Target, a potassium channel tetramerisation-type BTB domain from an amniote protein: GPVTLNVGGTVYATTLETLTRFPDSMLGAMFRGRPLPPPDPLGRFFIDRDGKAFRYVLNFLRFGRLDLP

Starting binder, a 93-residue minibinder: MDFDFLKELFEDVIDFFLGPKDKRYKGKSKSIKAALIKILVQLAIYIVKRNGEVSEDEIREIVEALFDLKDIDEEEKEKLEKKVIKEIKKYSQ

In silico complex, binder last:
């Protein structure tokens, strides 16, 4: 099912499949079935990073390309 | 989108792939190394589209500044730079 992230205040919806596309990456290891940090009251997983550029990271995980404007 | 934003983007991508505390390149899987090279190539192509070209010195600067990797020596850095240059030349031909 869908996974909701809060990356430095910006909310992203994705999937575990996308997040674990590279299982030995930091994101992949974080979500690869070990206990996750508790979500916030809205069910979102917090990542303490600037979220402004994170959309490009997700697009790379999804499609293998940076979709730069 | 300026060069400073692109540098921040690559830093964020590297941190999400390698982690902020462990920037060791040599121990990473082939898939992680290939993804990093692909990301570098895509940034360089984007710079070419905006500026008409990217110099080999600019590629070296990006590799050295954005890949502060603890287990990569100068020979491996040069291999990465050459790989990125080769891929950009394919795009520019």
């Amino acid at each position: 099912g869908p996974v909701t992230l809060n990356v430095g205040g910006t909310v992203y919806a994705t999937t575990l499949e996308t997040l674990t596309r590279f299982p030995d990456s930091m994101l992949g290891a974080m979500f690869r079935g070990r206990p996750l940090p508790p979500p916030d009251p809205l069910g979102r997983f917090f990542i303490d990073r600037d979220g402004k550029a994170f959309r490009y990271v997700l697009n790379f995980l999804r499609f293998g390309r940076l979709d730069l404007p | 989108m300026d060069f400073d934003f692109l540098k921040e983007l690559f830093e964020d991508v590297i941190d999400f792939f390698l982690g902020p505390k462990d920037k060791r390149y040599k121990g990473k899987s082939k898939s992680i190394k290939a993804a990093l090279i692909k990301i570098l190539v895509q940034l360089a192509i984007y710079i070419v589209k905006r500026n008409g070209e990217v110099s080999e010195d600019e590629i070296r600067e990006i590799v050295e500044a954005l890949f502060d990797l603890k287990d990569i020596d100068e020979e491996e850095k040069e291999k990465l730079e050459k790989k990125v240059i080769k891929e950009i030349k394919k795009y520019s031909q």

The site combines a hydrophobic surface, including target Phe22, Phe54, Val57, Phe60, Leu66 and Leu68, with charged residues such as Asp24 and Arg49. The binder meets it mainly through helices 1 and 2. All structures here are models, so every effect on binding is a prediction, not a measurement.

## Step 1: F17D and S31G

Binder Phe17 packs against target Phe22 and Phe60, and its backbone hydrogen-bonds to Met26. Binder Ser31 also touches Phe22. The pair of substitutions is expected to hurt badly, and no reliable pose emerges. Placing a carboxylate among aromatic rings is a plausible cause, though glycine may also weaken helix 2.

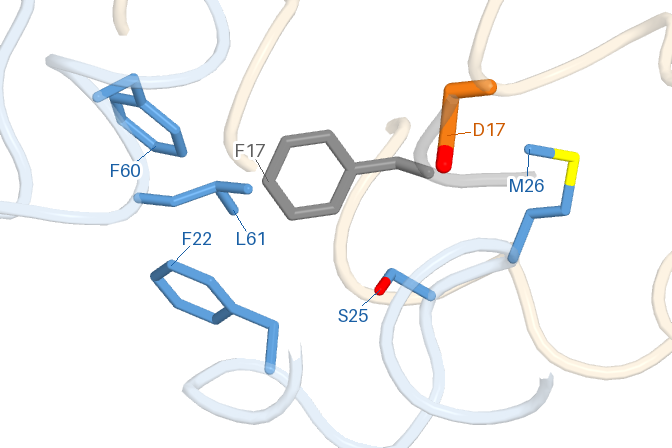
F17D near target Phe22, Met26 and Phe60, with the old side chain gray, the new one orange and target residues blue. Here and below, any dashes link polar atoms that lie close in one sampled model; a bond that most other predictions lack is treated as absent in the text.

## Step 2: E8R and D15W

On helix 1, Glu8 has no steady contact, while Asp15 forms a salt bridge with target Arg49. The calculation favors the pair, which enters the working design. Arg8 makes no steady contact either, but Trp15 packs on target Ile47 and Arg49. Its broad ring may more than repay the lost salt bridge, although neither substitution is tested alone.

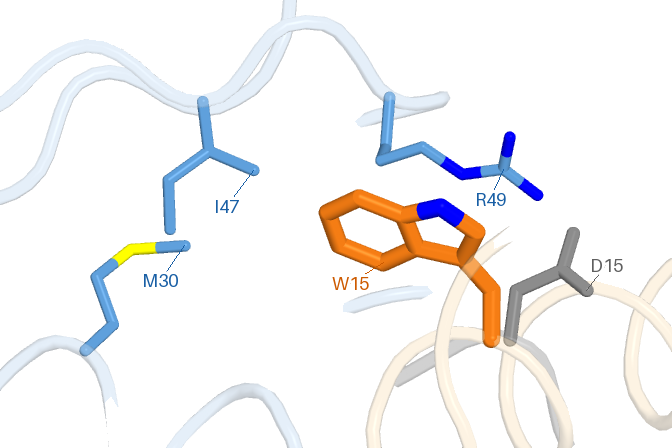
D15W beside target Met30, Ile47 and Arg49.

## Step 3: F5Y, W15Y, F17I and K28N

Binder Phe5 grazes target Tyr56, and Lys28 grazes Asp24. Trp15 rests on target Ile47 and Arg49, and Phe17 on Phe22 and Phe60. This variant scores below the working design. Tyr15 trades target Ile47 for Met26, Ile17 keeps only Phe60, and Tyr5 and Asn28 make no steady contact. The smaller side chains at 15 and 17 may fill the surface less well.

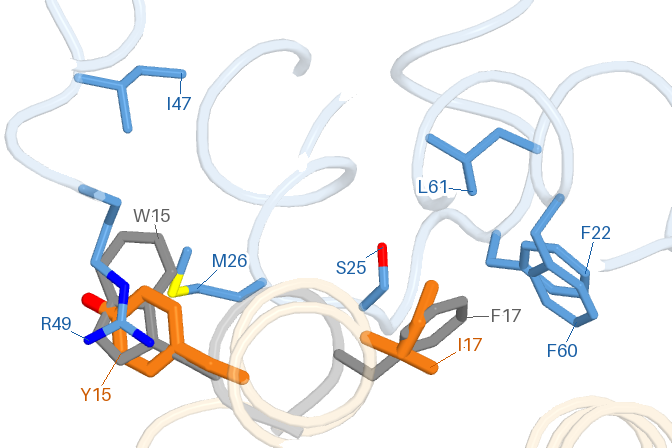
F17I and W15Y with target Phe22, Met26, Ile47, Arg49 and Phe60.

## Step 4: F17L and I32Q

Binder Phe17 and Ile32 share target Phe22, with Ile32 also covering Asp24 and Ser25. The substitutions are disfavored by the calculation. Leu17 reaches target Phe60 and Leu61 but loses Phe22 and the backbone bond to Met26. Gln32 gives up Ser25 and bonds to the Asp24 backbone. Every replacement of Phe17 so far has fared poorly, suggesting its ring matters, but each came with other changes.

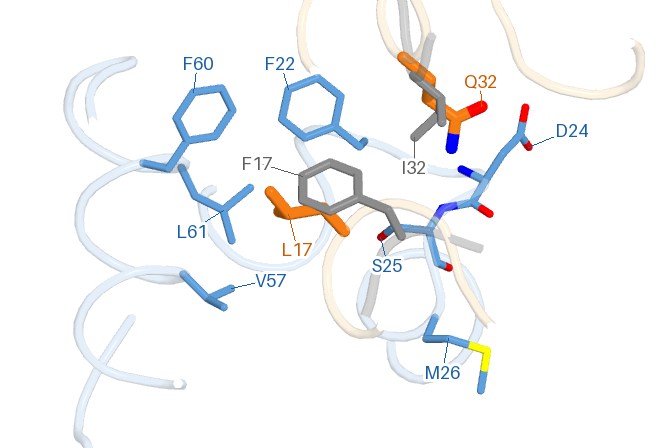
F17L and I32Q among target Phe22, Asp24, Ser25, Met26, Phe60 and Leu61.

## Step 5: L18T and P20D

Binder Leu18 and Pro20, where helix 1 gives way to a loop, only brush target Met26. The variant scores level with the working design and is not kept. Thr18 still brushes Met26 and Asp20 has no steady partner, so little contact seems to be at stake.

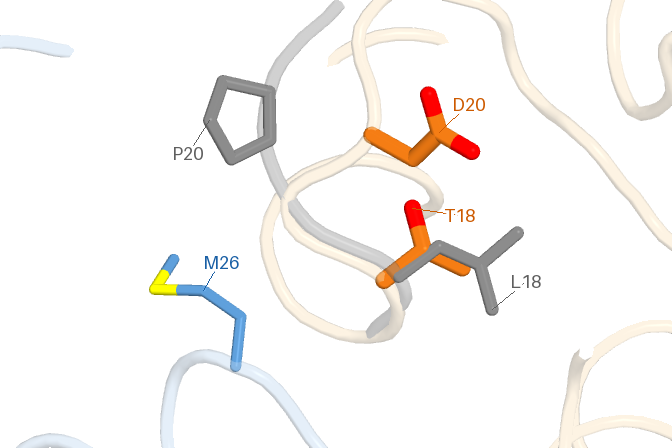
L18T and P20D near target Met26.

## Step 6: I32Y

Ile32, on helix 2, lies against target Phe22, Asp24 and Ser25. Tyrosine here is expected to hurt. It keeps the latter two but loses Phe22, and distant binder Met1 slips off target Leu68 and Pro69. The ring may be too bulky to sit where isoleucine did.

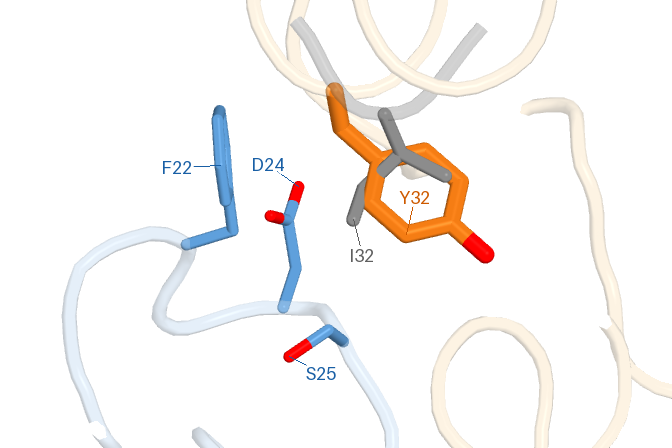
I32Y beside target Phe22, Asp24 and Ser25.

## Step 7: F16A

Binder Phe16 packs on target Leu27, Ile47, Arg49, Phe54 and Val57, while its backbone bonds to Met26 and Leu27. Alanine scores above it and joins the working design. Ala16 retains the backbone bonds and the Leu27 contact, and binder Trp15 now reaches target Leu27 and Phe54. The neighboring rings were probably competing for space, so even a well-packed residue can be worth shrinking.

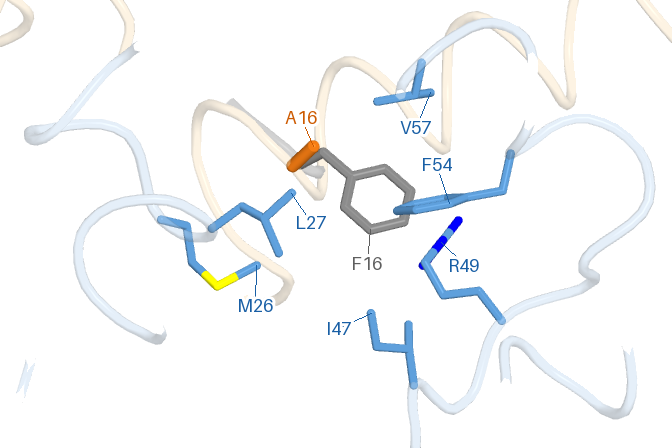
F16A with target Met26, Leu27, Ile47, Arg49, Phe54 and Val57.

## Step 8: D12S, A16S, K38Q and L43R

On helix 1, Asp12 pairs with target Arg49 and touches Phe54, and Ala16 sits against Leu27. On helix 2, Lys38 contacts target Phe60 and the Gly64 backbone, and Leu43 packs on Leu66. The calculation strongly disfavors this set.

The pose shifts. Ser16 keeps alanine's contacts, but Ser12 loses the salt bridge, Gln38 trades target Gly64 for Leu66, and Arg43 finds no steady partner. Putting a charge in place of a hydrophobic contact at 43 is one possible cause.

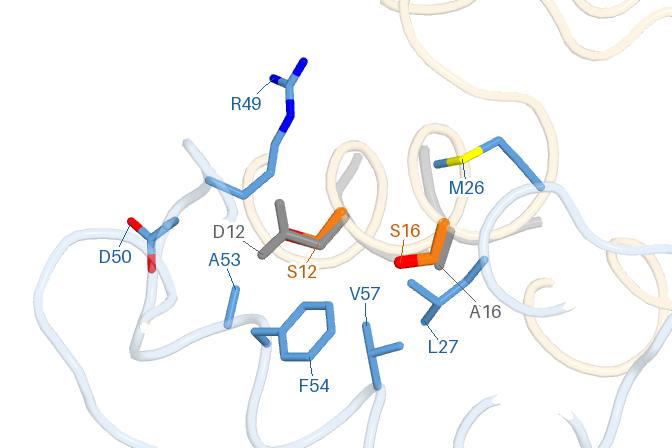
A16S and D12S near target Met26, Leu27, Arg49 and Phe54.

## Step 9: A35G and S92L

Ala35, on helix 2, packs against target Phe22 and Phe60, while Ser92, on helix 4, has no steady contact. Together the substitutions are expected to help, and both are carried forward. Gly35 only skims those rings, and Leu92 stays unengaged. Elsewhere, binder Leu9 gains target Leu68 and binder Trp15 gains Met30. Removing a methyl group may let the helices settle differently, though its share of the credit is unknown.

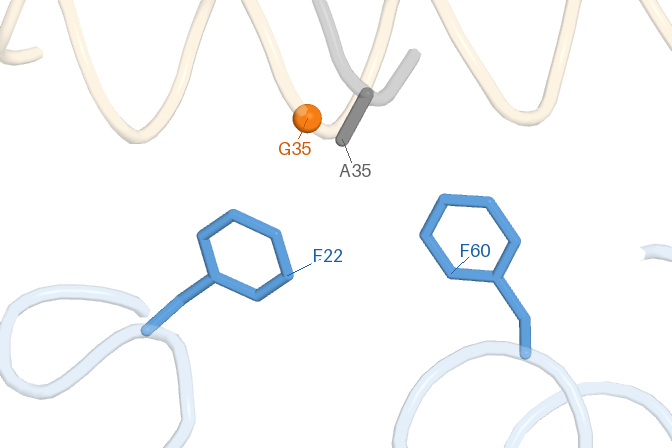
A35G next to target Phe22 and Phe60.

## Step 10: M1L, D12S, K28L and I32T

Binder Met1 touches target Tyr56, Leu68 and Pro69, and Asp12 pairs with Arg49. Binder Lys28 has no steady partner, and Ile32 covers target Phe22, Asp24 and Ser25. The combination scores above the working design and replaces it.

Thr32 preserves isoleucine's packing and adds a hydrogen bond to target Asp24, which plausibly suits a branched, partly polar side chain. Leu1 keeps target Leu68 and Pro69, while Ser12 and Leu28 touch only lightly. Binder Arg8 now meets target Asp50. The Arg49 salt bridge appears dispensable here, so D12S alone is unlikely to explain step 8.

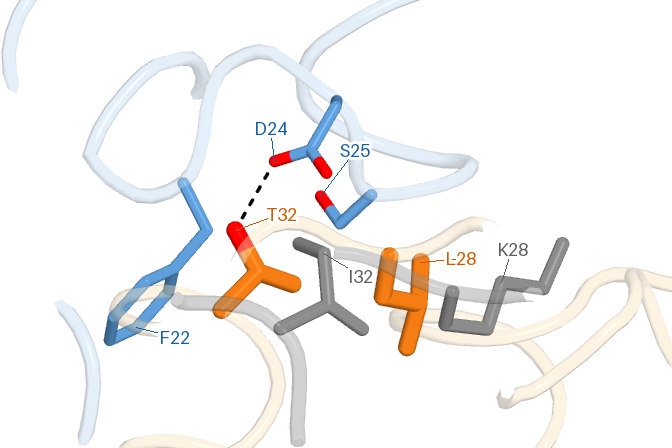
I32T and K28L by target Phe22, Asp24 and Ser25.

## Step 11: L9A, E11R, L18V and S29T

Binder Leu9 packs on target Ala53 and Leu68, and Ser29 hydrogen-bonds to Asp24. Binder Glu11 and Leu18 graze target Arg49 and Met26, respectively. This set is expected to hurt substantially. Ala9 touches only target Tyr56, while the other replacements keep their predecessors' contacts. Lost hydrophobic bulk at 9 is a likely contributor, and Arg11 may also be repelled by target Arg49.

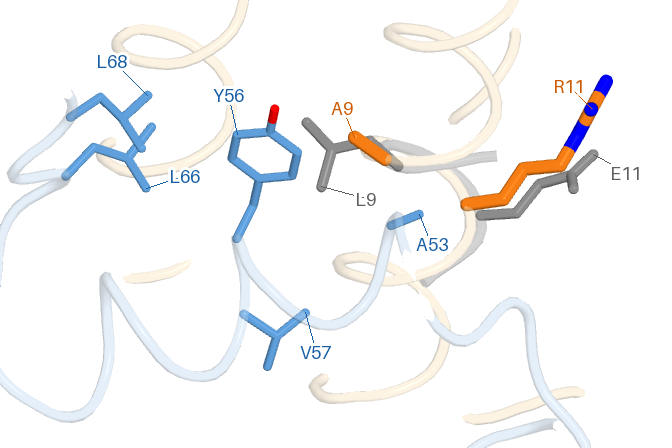
L9A and E11R, with target Ala53, Tyr56, Val57, Leu66 and Leu68.

## Step 12: F5H, L6N, K23P and Y46K

Binder Phe5 now lies on target Lys52, Ala53 and Tyr56, and Leu6 brushes Leu68. Binder Lys23 bonds to the target Asp24 backbone, while Tyr46 packs on Leu68 and bonds to the Pro69 backbone. The variant scores far below the working design. His5 merely grazes target Tyr56, Asn6 and Lys46 stay by Leu68, and the hydrogen bonds from 23 and 46 disappear. More polar side chains probably suit this hydrophobic end of the site poorly.

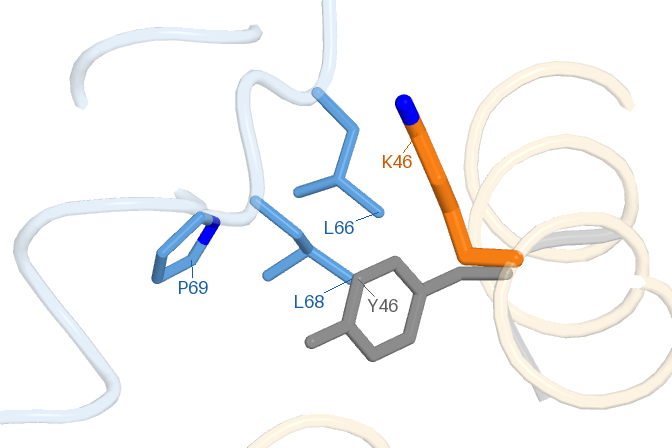
Y46K near target Leu66, Leu68 and Pro69.

## Step 13: W15V, A16R, G19W and Q42V

Binder Trp15 spans target Leu27, Met30, Ile47, Arg49 and Phe54. Ala16 adjoins target Leu27, Gly19 skims Met26, and Gln42 rests on Arg65 and Leu66, bonding to the latter's backbone. These changes are heavily disfavored by the calculation, and the model cannot place the binder reliably. Removing the large ring while crowding positions 16 and 19 could explain this, but the effects cannot be separated.

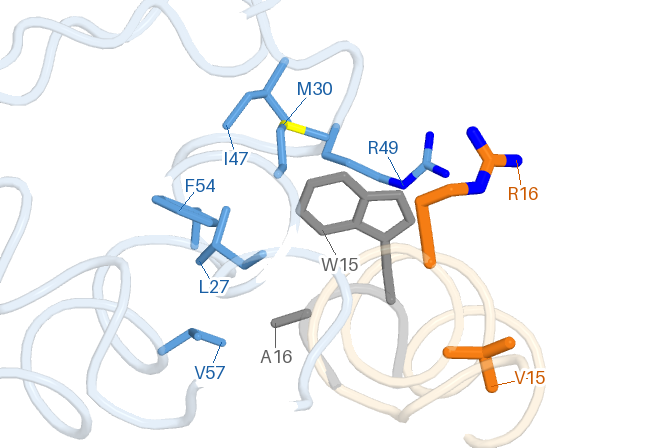
W15V and A16R with target Leu27, Met30, Ile47, Arg49 and Phe54.

## Step 14: K38N

Lys38, on helix 2, packs on target Phe60 and hydrogen-bonds to the Gly64 backbone. Asparagine is expected to make little difference, and lysine stays. Asn38 keeps the packing without the bond, suggesting that the bond contributes little.

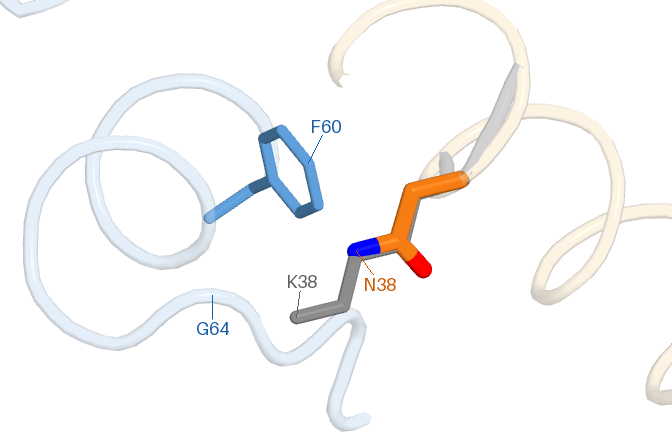
K38N beside target Phe60 and Gly64.

## Step 15: L6I

Leu6, on helix 1, makes only glancing contact with target Leu68. The calculation is indifferent to the substitution, so the working design is unchanged. Ile6 has no steady contact, as fits a peripheral position.

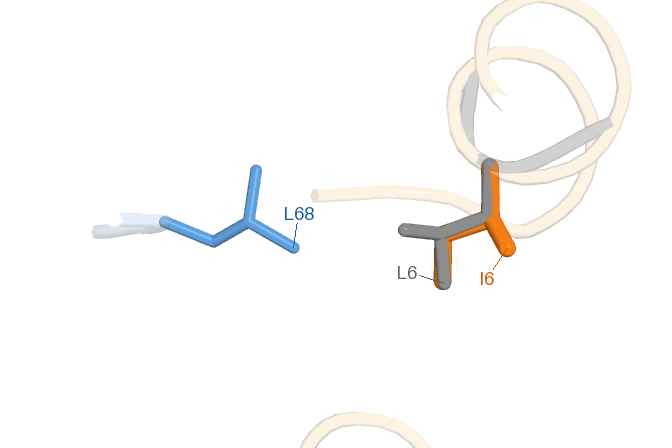
L6I near target Leu68.

## Step 16: F5W and G35S

Binder Phe5 covers target Lys52, Ala53 and Tyr56, while Gly35 skims Phe22 and Phe60. The pair scores below the working design. Trp5 keeps target Tyr56 but moves toward Leu68 and Pro69, and binder Leu1 loses Leu68. Ser35 packs on target Phe22 and Phe60. Added bulk at either position may disturb its neighbors.

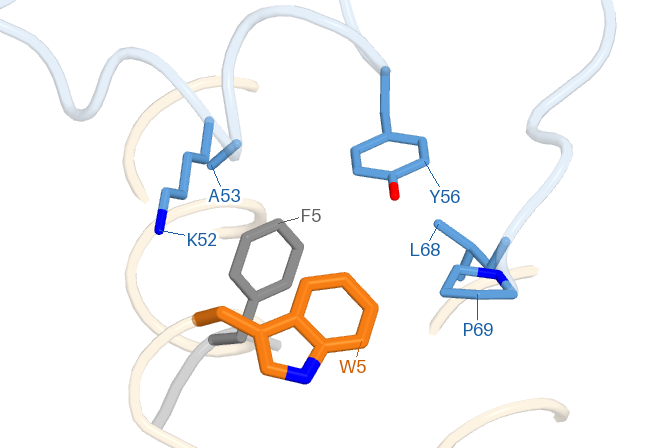
F5W with target Lys52, Ala53, Tyr56, Leu68 and Pro69.

## The resulting design

The best design comes from step 10 and carries M1L, E8R, D12S, D15W, F16A, K28L, I32T, A35G and S92L. It scores far above the start, with a confidently modeled interface.

Its sequence: LDFDFLKRLFESVIWAFLGPKDKRYKGLSKSTKAGLIKILVQLAIYIVKRNGEVSEDEIREIVEALFDLKDIDEEEKEKLEKKVIKEIKKYLQ

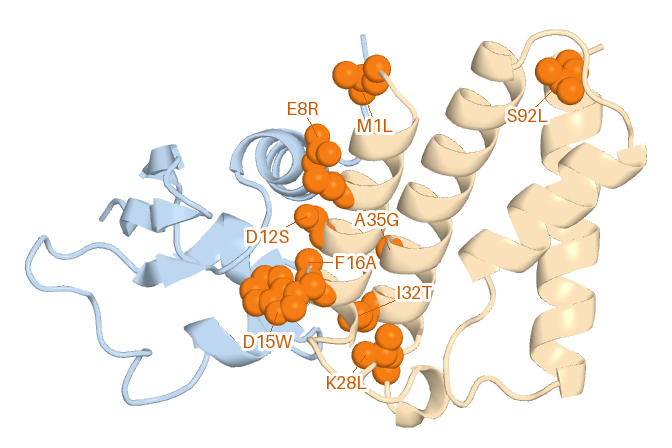
The final complex, with the target pale blue, the binder pale orange and side chains that differ from the start as orange spheres.

## What the target wants

On helix 1, the predictions favor tryptophan at 15, covering the target from Leu27 to Phe54, beside a small residue at 16, and phenylalanine at 17 against target Phe22. The backbone at 16 and 17 bonds to the target's Met26–Leu27 segment. Binder Phe5 and Leu9 supply hydrophobic packing around target Ala53, Tyr56 and Leu68, and Arg8 pairs with target Asp50.

On helix 2, the favored design has compact Thr32 bonding to target Asp24, and glycine at 35. Binder Ile39, Gln42, Leu43 and Tyr46 line the target from Phe60 to Pro69, with Gln42 and Tyr46 bonding to its backbone. Positions 6, 18, 20 and 38 tolerate some change.

The calculations argue against large side chains at 16 and 32. Less certainly, since those substitutions came in groups, they discourage shrinking 9 or 15, replacing the ring at 5 or 17, and putting charges on the hydrophobic face at 17, 43 or 46.